A binder to the NAD(+)-dependent DNA ligase of Mycoplasmopsis faces a mixed chemical surface. The site considered here is largely helical, with hydrocarbon side chains lying beside amides and charged groups. The problem for a 93-residue minibinder is to cover the nonpolar parts without leaving polar groups stripped of both water and partners.

Target sequence: MNETNMIEKQIKELVKKINKWNYEYYQLSEPSVSDNKYDVELRKLEVLEANFPEFIQEDSPTKKVGGNIVKEFKEYQHKNLCFL

Starting binder sequence: SEEELERLIREATMYLSERHRELVREAVYLAVAGDREGALRVLREIAKEVAYDGVAFFFARQALNRIAREMAGNPEAQELLRELVEELKRLMQ

Predicted starting complex, target first:
């Protein structure tokens, strides 16, 4: 099994994981990871996307500059995720 | 300096597990010591541990490549680290 096929799958899984963490933090106020772990995994995704741009996902959390996707997600999705 | 090398290793290995970071560090210090066979043995252990984890393999290769490129003042260690990178790439095939 070559590196490229595994990396595409792993990028998709990482995108899903980070998007889930964003949802947990801003919509549920129940973060499941530390800020440090979140930052490291987001940076990891950024590096992978720079090296494998063909695997960038449409819903990638890195499409928001500076890692502010979570704040913008909250602003646009709050109505649909009422837990407060 | 040794402080600069430790900083470089820490930065280059930040996306690796603690276990894999330690293996990379060990390989680098064996290369600095001129212990080619020791460095290759540790590299093969890295390869075994990341064989089925493409992201771990990518970051292990990138870490060694960055360290080889950016370390200063030890061309023999740099050359050996380049050999380690090439061996890791070969094992991917």
């Amino acid at each position: 099994m070559n590196e490229t096929n595994m990396i595409e799958k792993q990028i998709k899984e990482l995108v899903k994981k980070i998007n889930k963490w964003n949802y947990e933090y801003y919509q549920l106020s129940e973060p499941s990871v530390s800020d440090n772990k979140y930052d490291v995994e987001l940076r990891k995704l950024e590096v992978l996307e720079a090296n494998f741009p063909e695997f960038i996902q449409e819903d990638s959390p890195t499409k928001k500059v500076g890692g502010n996707i979570v704040k913008e997600f909250k602003e646009y999705q709050h109505k649909n995720l009422c837990f407060l | 300096s040794e402080e600069e090398l430790e900083r470089l290793i820490r930065e280059a290995t930040m996306y690796l597990s603690e276990r894999h970071r330690e293996l990379v560090r060990e390989a680098v210090y064996l290369a600095v010591a001129g212990d080619r066979e020791g460095a290759l043995r540790v590299l093969r252990e890295i390869a075994k541990e990341v064989a089925y984890d493409g992201v771990a393999f990518f970051f292990a290769r990138q870490a060694l490549n960055r360290i080889a490129r950016e370390m200063a003042g030890n061309p023999e260690a740099q050359e050996l680290l380049r050999e380690l990178v090439e061996e890791l790439k070969r094992l991917m095939q």

None of these binders has been made or assayed; all structures and binding effects are predictions. Each round alters the current lead, which at first is the starting binder. Replacements are always in the binder.

## Round 1: Position 55

Val55 to Ala is predicted to be damaging. Val55, in helix 4, rests against target Gln10 and Leu48, and its backbone hydrogen-bonds to Gln10. The variant cannot be placed reliably on the target. Alanine keeps the backbone groups, so the likely cost is lost nonpolar bulk.

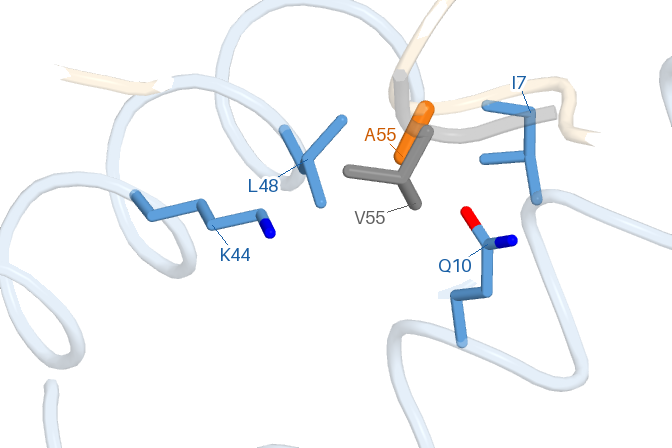
Val55 to Ala, with the old side chain gray, the new one orange, and target Ile7, Gln10, Lys44 and Leu48 blue. Here and below, any dashes link polar atoms that lie close in one sampled model; the text goes by what most predictions agree on, which may be fewer bonds.

## Round 2: Positions 57, 59 and 61

Combining Phe57 to Gln, Phe59 to Trp and Arg61 to Lys gives what is expected to be a weaker binder. In the current lead, Phe57 lies against target Glu3, Arg61 forms a salt bridge with that glutamate, and Phe59 covers target Lys44, Val47 and Leu48. No dependable complex emerges, and the effects of these helix 4 replacements cannot be separated.

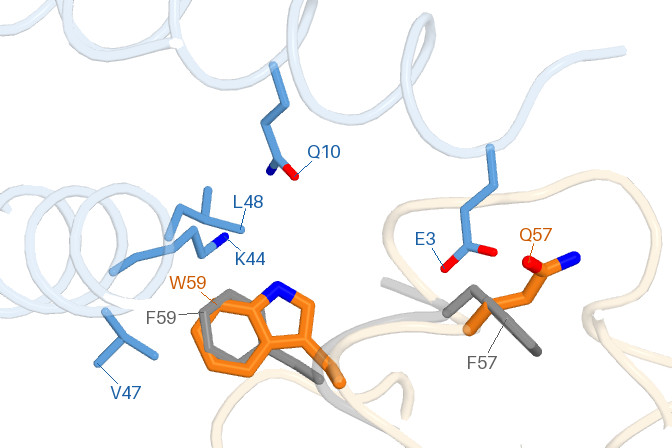
Phe59 to Trp and Phe57 to Gln, with target Glu3, Lys44, Val47 and Leu48.

## Round 3: Position 55

With Val55 to Asn, the design is far less likely to bind, by the model, and its placement is uncertain. Asparagine is near valine in size but polar. Burying its amide beside target Leu48 would plausibly cost more than simply shortening the side chain.

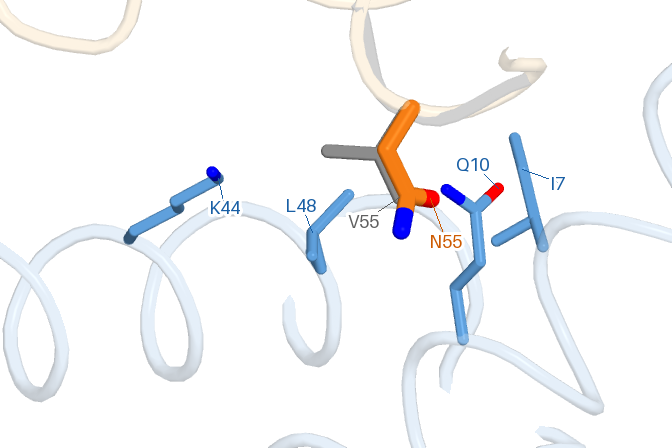
Val55 to Asn, overlaid on the current lead's pose, near target Gln10 and Leu48.

## Round 4: Positions 15, 61 and 92

Tyr15 to Lys, Arg61 to Asn and Met92 to Lys are together predicted to be severely damaging. Tyr15 extends from a loop onto target Val40, Arg43, Lys44 and Val47, whereas Met92, in helix 5, makes no lasting contact. The variant has no well-defined binding mode. Losing the ring or the Arg61 salt bridge could each contribute.

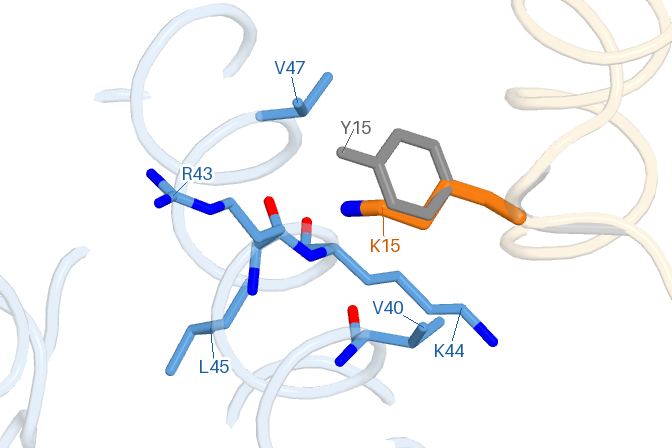
Tyr15 to Lys, overlaid on the current lead's pose, with target Val40, Arg43, Lys44 and Val47.

## Round 5: Positions 15, 59 and 92

Tyr15 to Ile, Phe59 to Trp and Met92 to Glu are expected to yield a much weaker binder, which the model cannot position with confidence. The original rings both meet target Lys44 and Val47, so reshaping them together may spoil a shared patch. No single replacement can be blamed.

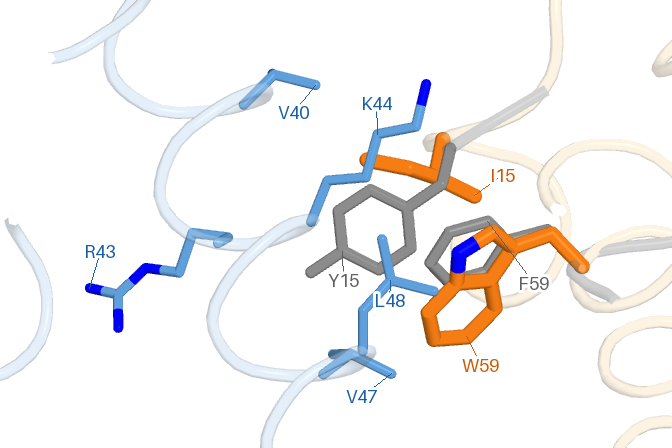
Tyr15 to Ile and Phe59 to Trp, superimposed on the current lead's pose, with target Val40, Lys44, Val47 and Leu48.

## Round 6: Position 58

Phe58 to Trp is predicted to be highly advantageous, and the variant becomes the current lead. Phenylalanine at this helix 4 position contacts target Leu48, Asn51 and Phe52. Tryptophan keeps these partners and adds target Ile7 and Val47, while binder Val55 also gains Ile7. The larger indole ring probably fills nonpolar space that phenylalanine leaves open.

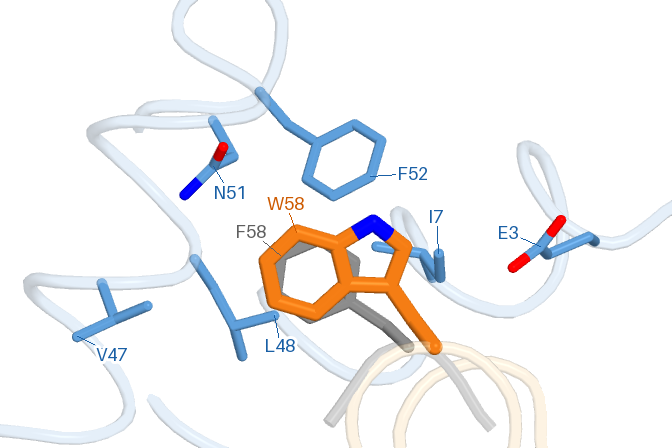
Phe58 to Trp among target Ile7, Val47, Leu48, Asn51 and Phe52.

## Round 7: Position 15

Tyr15 to Leu makes the design less likely to bind, by the model. Leucine still meets target Arg43 and Lys44 but loses Val40 and Val47. Hydrophobicity alone seems insufficient here, since an aromatic ring spans more of the target helix.

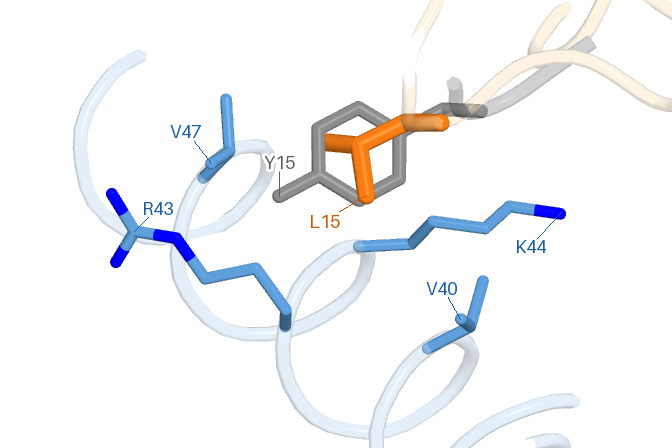
Tyr15 to Leu beside target Val40, Arg43, Lys44 and Val47.

## Round 8: Positions 15, 58 and 61

The variant carrying Tyr15 to Glu, Trp58 to Ser and Arg61 to Tyr is expected to be a far weaker binder. It gives up the rings at 15 and 58 along with the charge that pairs with target Glu3. Any of these losses might explain why no reliable complex results.

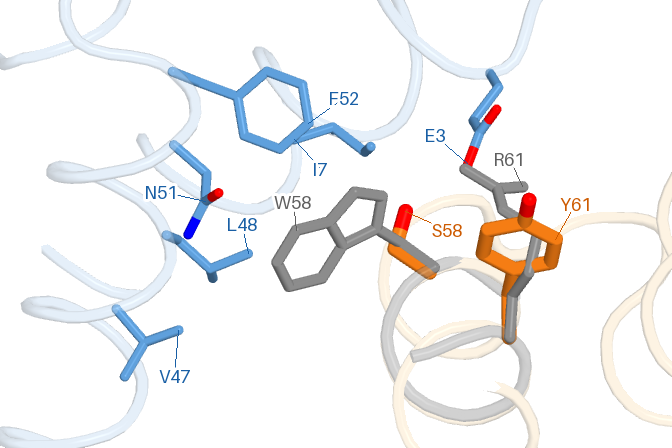
Trp58 to Ser and Arg61 to Tyr, overlaid on the current lead's pose, with target Glu3, Ile7, Leu48 and Phe52.

## Round 9: Position 61

On its own, Arg61 to Met is predicted to be severely damaging, leaving the binder's placement unresolved. Methionine is long and flexible like arginine, but cannot form a salt bridge with target Glu3. This suggests that the charged end of the side chain is what matters.

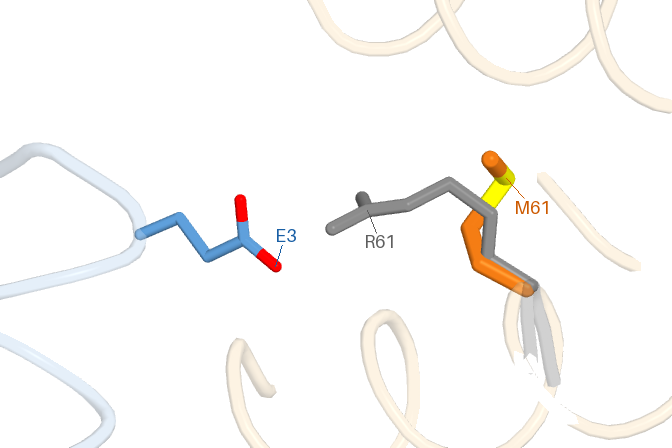
Arg61 to Met, superimposed on the current lead's pose, near target Glu3.

## Round 10: Position 57

After Phe57 to Arg, the design is more likely to bind, by the model, and the replacement is carried forward. Phenylalanine merely leans on target Glu3. Arginine preserves that contact, adds a salt bridge to it and reaches target Met6. With binder Arg57 and Arg61 both engaging the carboxylate, better charge pairing is the probable benefit.

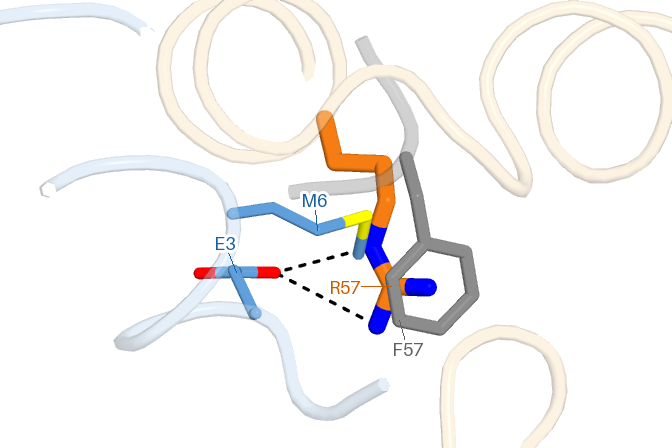
Phe57 to Arg beside target Glu3 and Met6.

## Round 11: Position 66

Arg66 to Val is expected to produce a much weaker binder. Neither side chain at this helix 4 position touches the target consistently, yet the binder shifts on the site. Direct contacts do not explain the result.

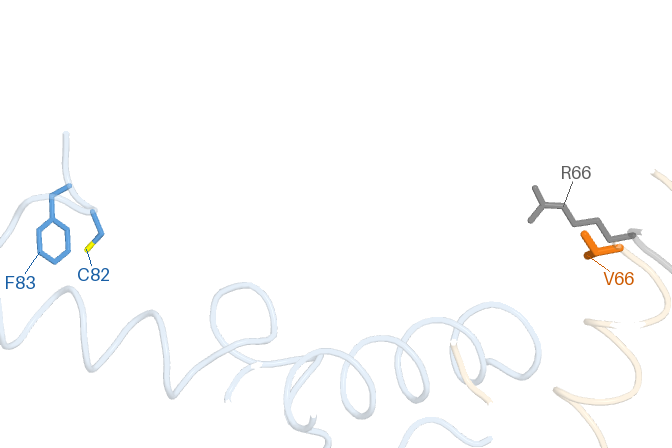
Arg66 to Val, with target Cys82 and Phe83.

## Round 12: Positions 12, 55 and 61

Ala12 to Met, Val55 to His and Arg61 to Asn leave the design far less likely to bind, by the model, with no trustworthy bound structure. Ala12, in helix 1, has no regular target partner. Histidine may fit poorly where valine meets target Ile7, Gln10 and Leu48, and asparagine lacks the charge implicated in round 9.

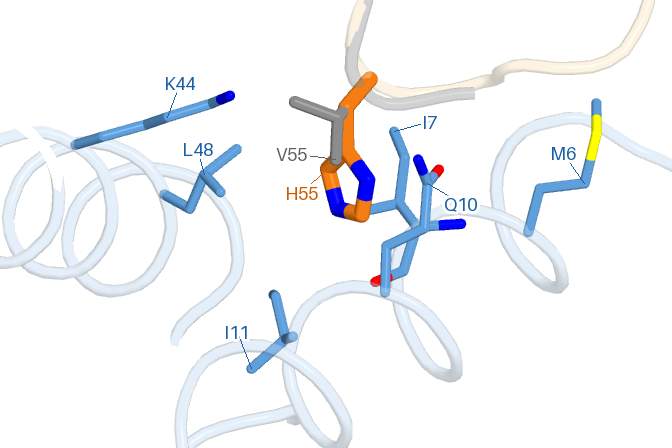
Val55 to His, overlaid on the current lead's pose, among target Ile7, Gln10 and Leu48.

## Round 13: Position 59

Phe59 to Gly is predicted to be highly damaging, and the bound arrangement becomes uncertain. The ring that covers target Lys44, Val47 and Leu48 disappears entirely. Glycine probably leaves a gap, and its flexibility may also loosen helix 4.

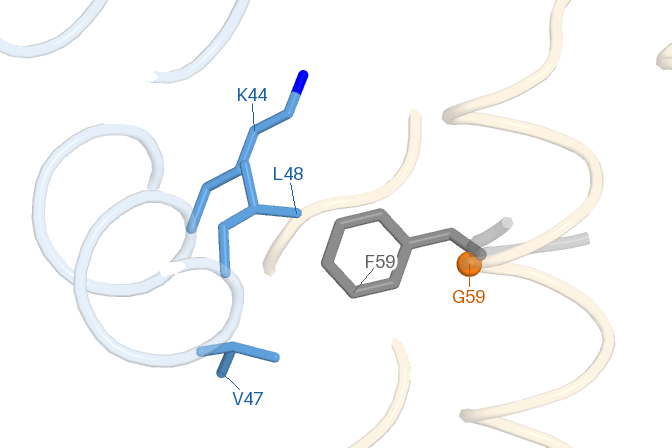
Phe59 to Gly opposite target Lys44, Val47 and Leu48.

## Round 14: Position 54

Gly54 to Gln gives what is expected to be a far weaker binder. Gly54, at the beginning of helix 4, hydrogen-bonds through its backbone to target Gln10. The variant finds no convincing position, perhaps because a side chain obstructs this close approach.

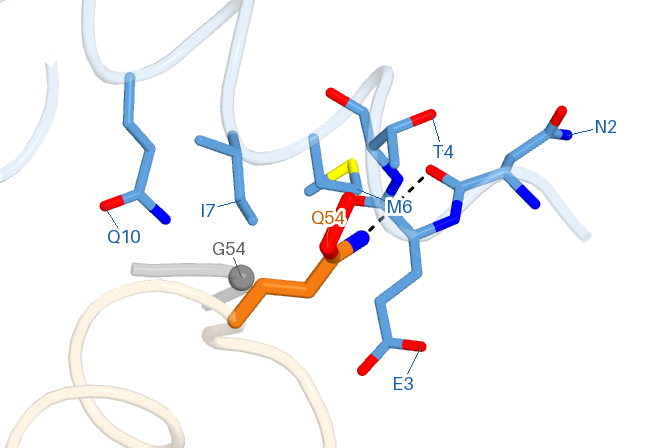
Gly54 to Gln near target Glu3, Met6, Ile7 and Gln10.

## Round 15: Positions 15, 60 and 66

Tyr15 to Phe, Ala60 to Thr and Arg66 to Val are together predicted to be advantageous, and all three enter the current lead. Phe15 retains the contacts with target Val40, Arg43, Lys44 and Val47, so the hydroxyl appears dispensable. In helix 4, position 60 makes no persistent contact before or after, and Val66 only grazes target Leu81.

Arg66 to Val alone is predicted to be very damaging in round 11, so its effect seems to depend on the accompanying replacements. The contacts do not reveal the source of the gain.

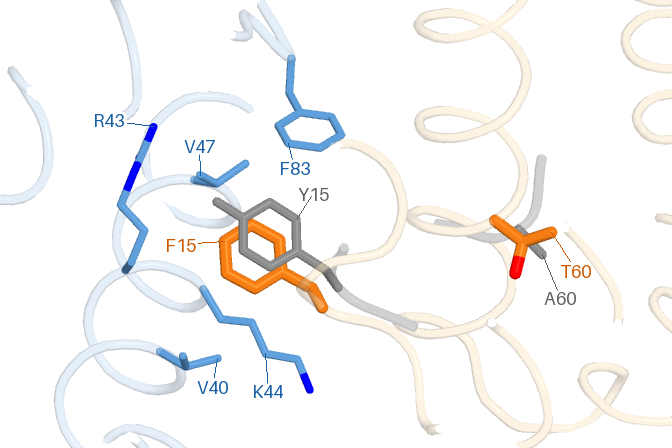
Tyr15 to Phe and Ala60 to Thr, with target Val40, Arg43, Lys44, Val47 and Phe83.

## Round 16: Positions 14, 66 and 69

Met14 to Tyr, Val66 to Ile and Arg69 to Leu are predicted to be tolerated, with no clear gain, so the current lead stands. Loop residue Met14 brushes target Val40 and Gln77. Tyr14 settles against Val40, and Ile66 makes fuller contact with target Leu81.

However, Leu69 in helix 4 loses arginine's hydrogen bond to the backbone of target Cys82. Binder Phe15 and Trp58 also lose target Val40 and Leu48, respectively. The gains and losses may cancel.

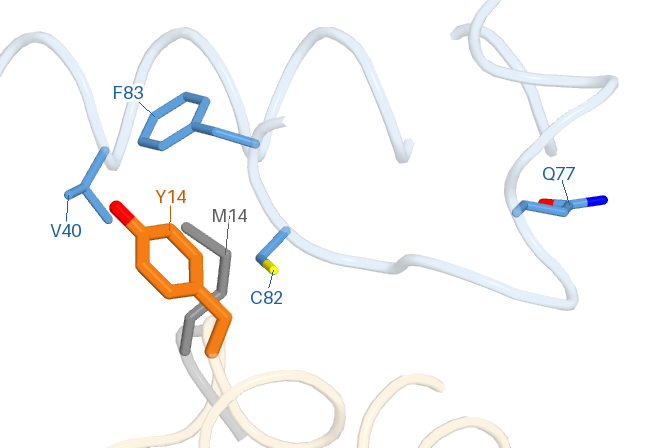
Met14 to Tyr, with target Val40, Gln77, Cys82 and Phe83.

## Round 17: Positions 54, 57 and 92

With Gly54 to Gln, Arg57 to Phe and Met92 to Phe, the design is much less likely to bind, by the model, and cannot be reliably placed. It repeats the replacement of round 14 near target Gln10 and removes the Arg57 salt bridge to target Glu3. Both are likelier causes than position 92, which has no stable target contact in the current lead.

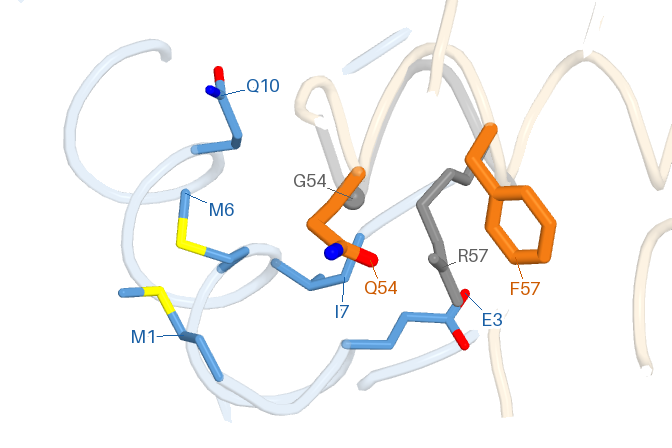
Gly54 to Gln and Arg57 to Phe near target Glu3, Met6, Ile7 and Gln10.

## Round 18: Positions 14, 52 and 69

Met14 to Ile, Tyr52 to Glu and Arg69 to Gln leave the design about as likely to bind, by the model, and are not kept. Ile14 trades methionine's light contacts for packing against target Tyr76, while loop position 52 skims target Met6 with either side chain. The hydrogen bond to target Cys82 is lost, as is the contact of Trp58 with target Leu48, possibly offsetting the new packing.

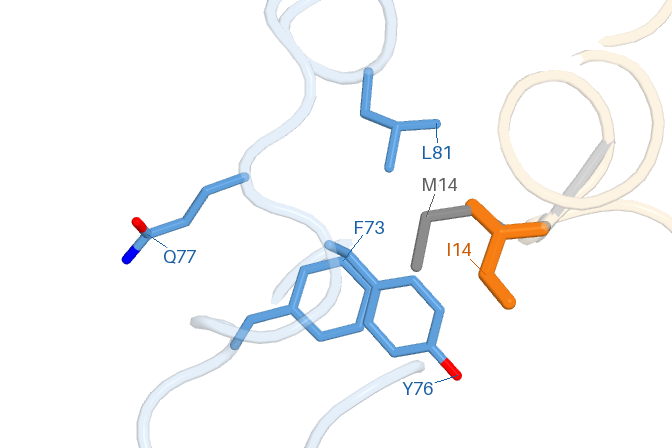
Met14 to Ile, with target Phe73, Tyr76, Gln77 and Leu81.

## What the target wants from a binder

The best design overall comes from round 15 and is expected to be a much stronger binder than the start. It carries Tyr15 to Phe, Phe57 to Arg, Phe58 to Trp, Ala60 to Thr and Arg66 to Val, and its interface is predicted with confidence.

Its sequence: SEEELERLIREATMFLSERHRELVREAVYLAVAGDREGALRVLREIAKEVAYDGVARWFTRQALNVIAREMAGNPEAQELLRELVEELKRLMQ

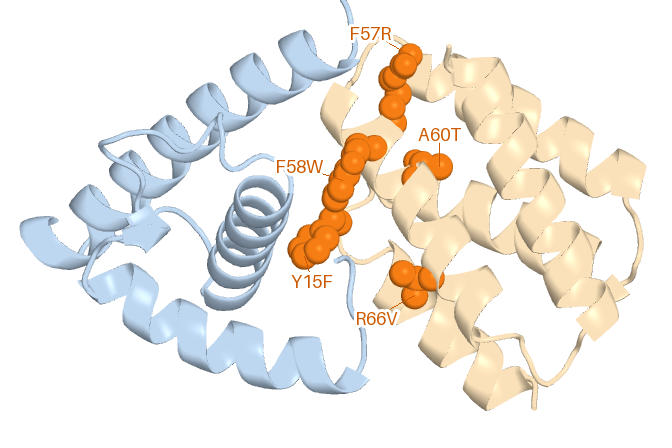
The whole complex, with the target pale blue, the binder pale orange and side chains that differ from the start as orange spheres.

The predictions favor an interface carried by binder helix 4 and loop position 15. Its nonpolar center uses compact Val55, broad Trp58 and aromatic Phe59 to cover the surface around target Ile7, Val47, Leu48 and Phe52. Phenylalanine or tyrosine at 15 extends that cover to target Val40 and Arg43.

Around this center, they favor arginines at 57 and 61 to pair with target Glu3, and hydrogen bonds to target Gln10 from Asp53 and the backbones of Gly54 and Val55. At the edge, binder Glu11, Gln62 and Arg69 meet target Leu81, Phe83 and Cys82, respectively. Positions 14, 52 and 69 accept change in the combinations tried.

The predictions argue against a bulky side chain at 54, a smaller or polar one at 55, loss of the rings at 15 or 59, and loss of the charge at 61. They also call for care at position 66, where a replacement can matter greatly despite little direct contact with the target.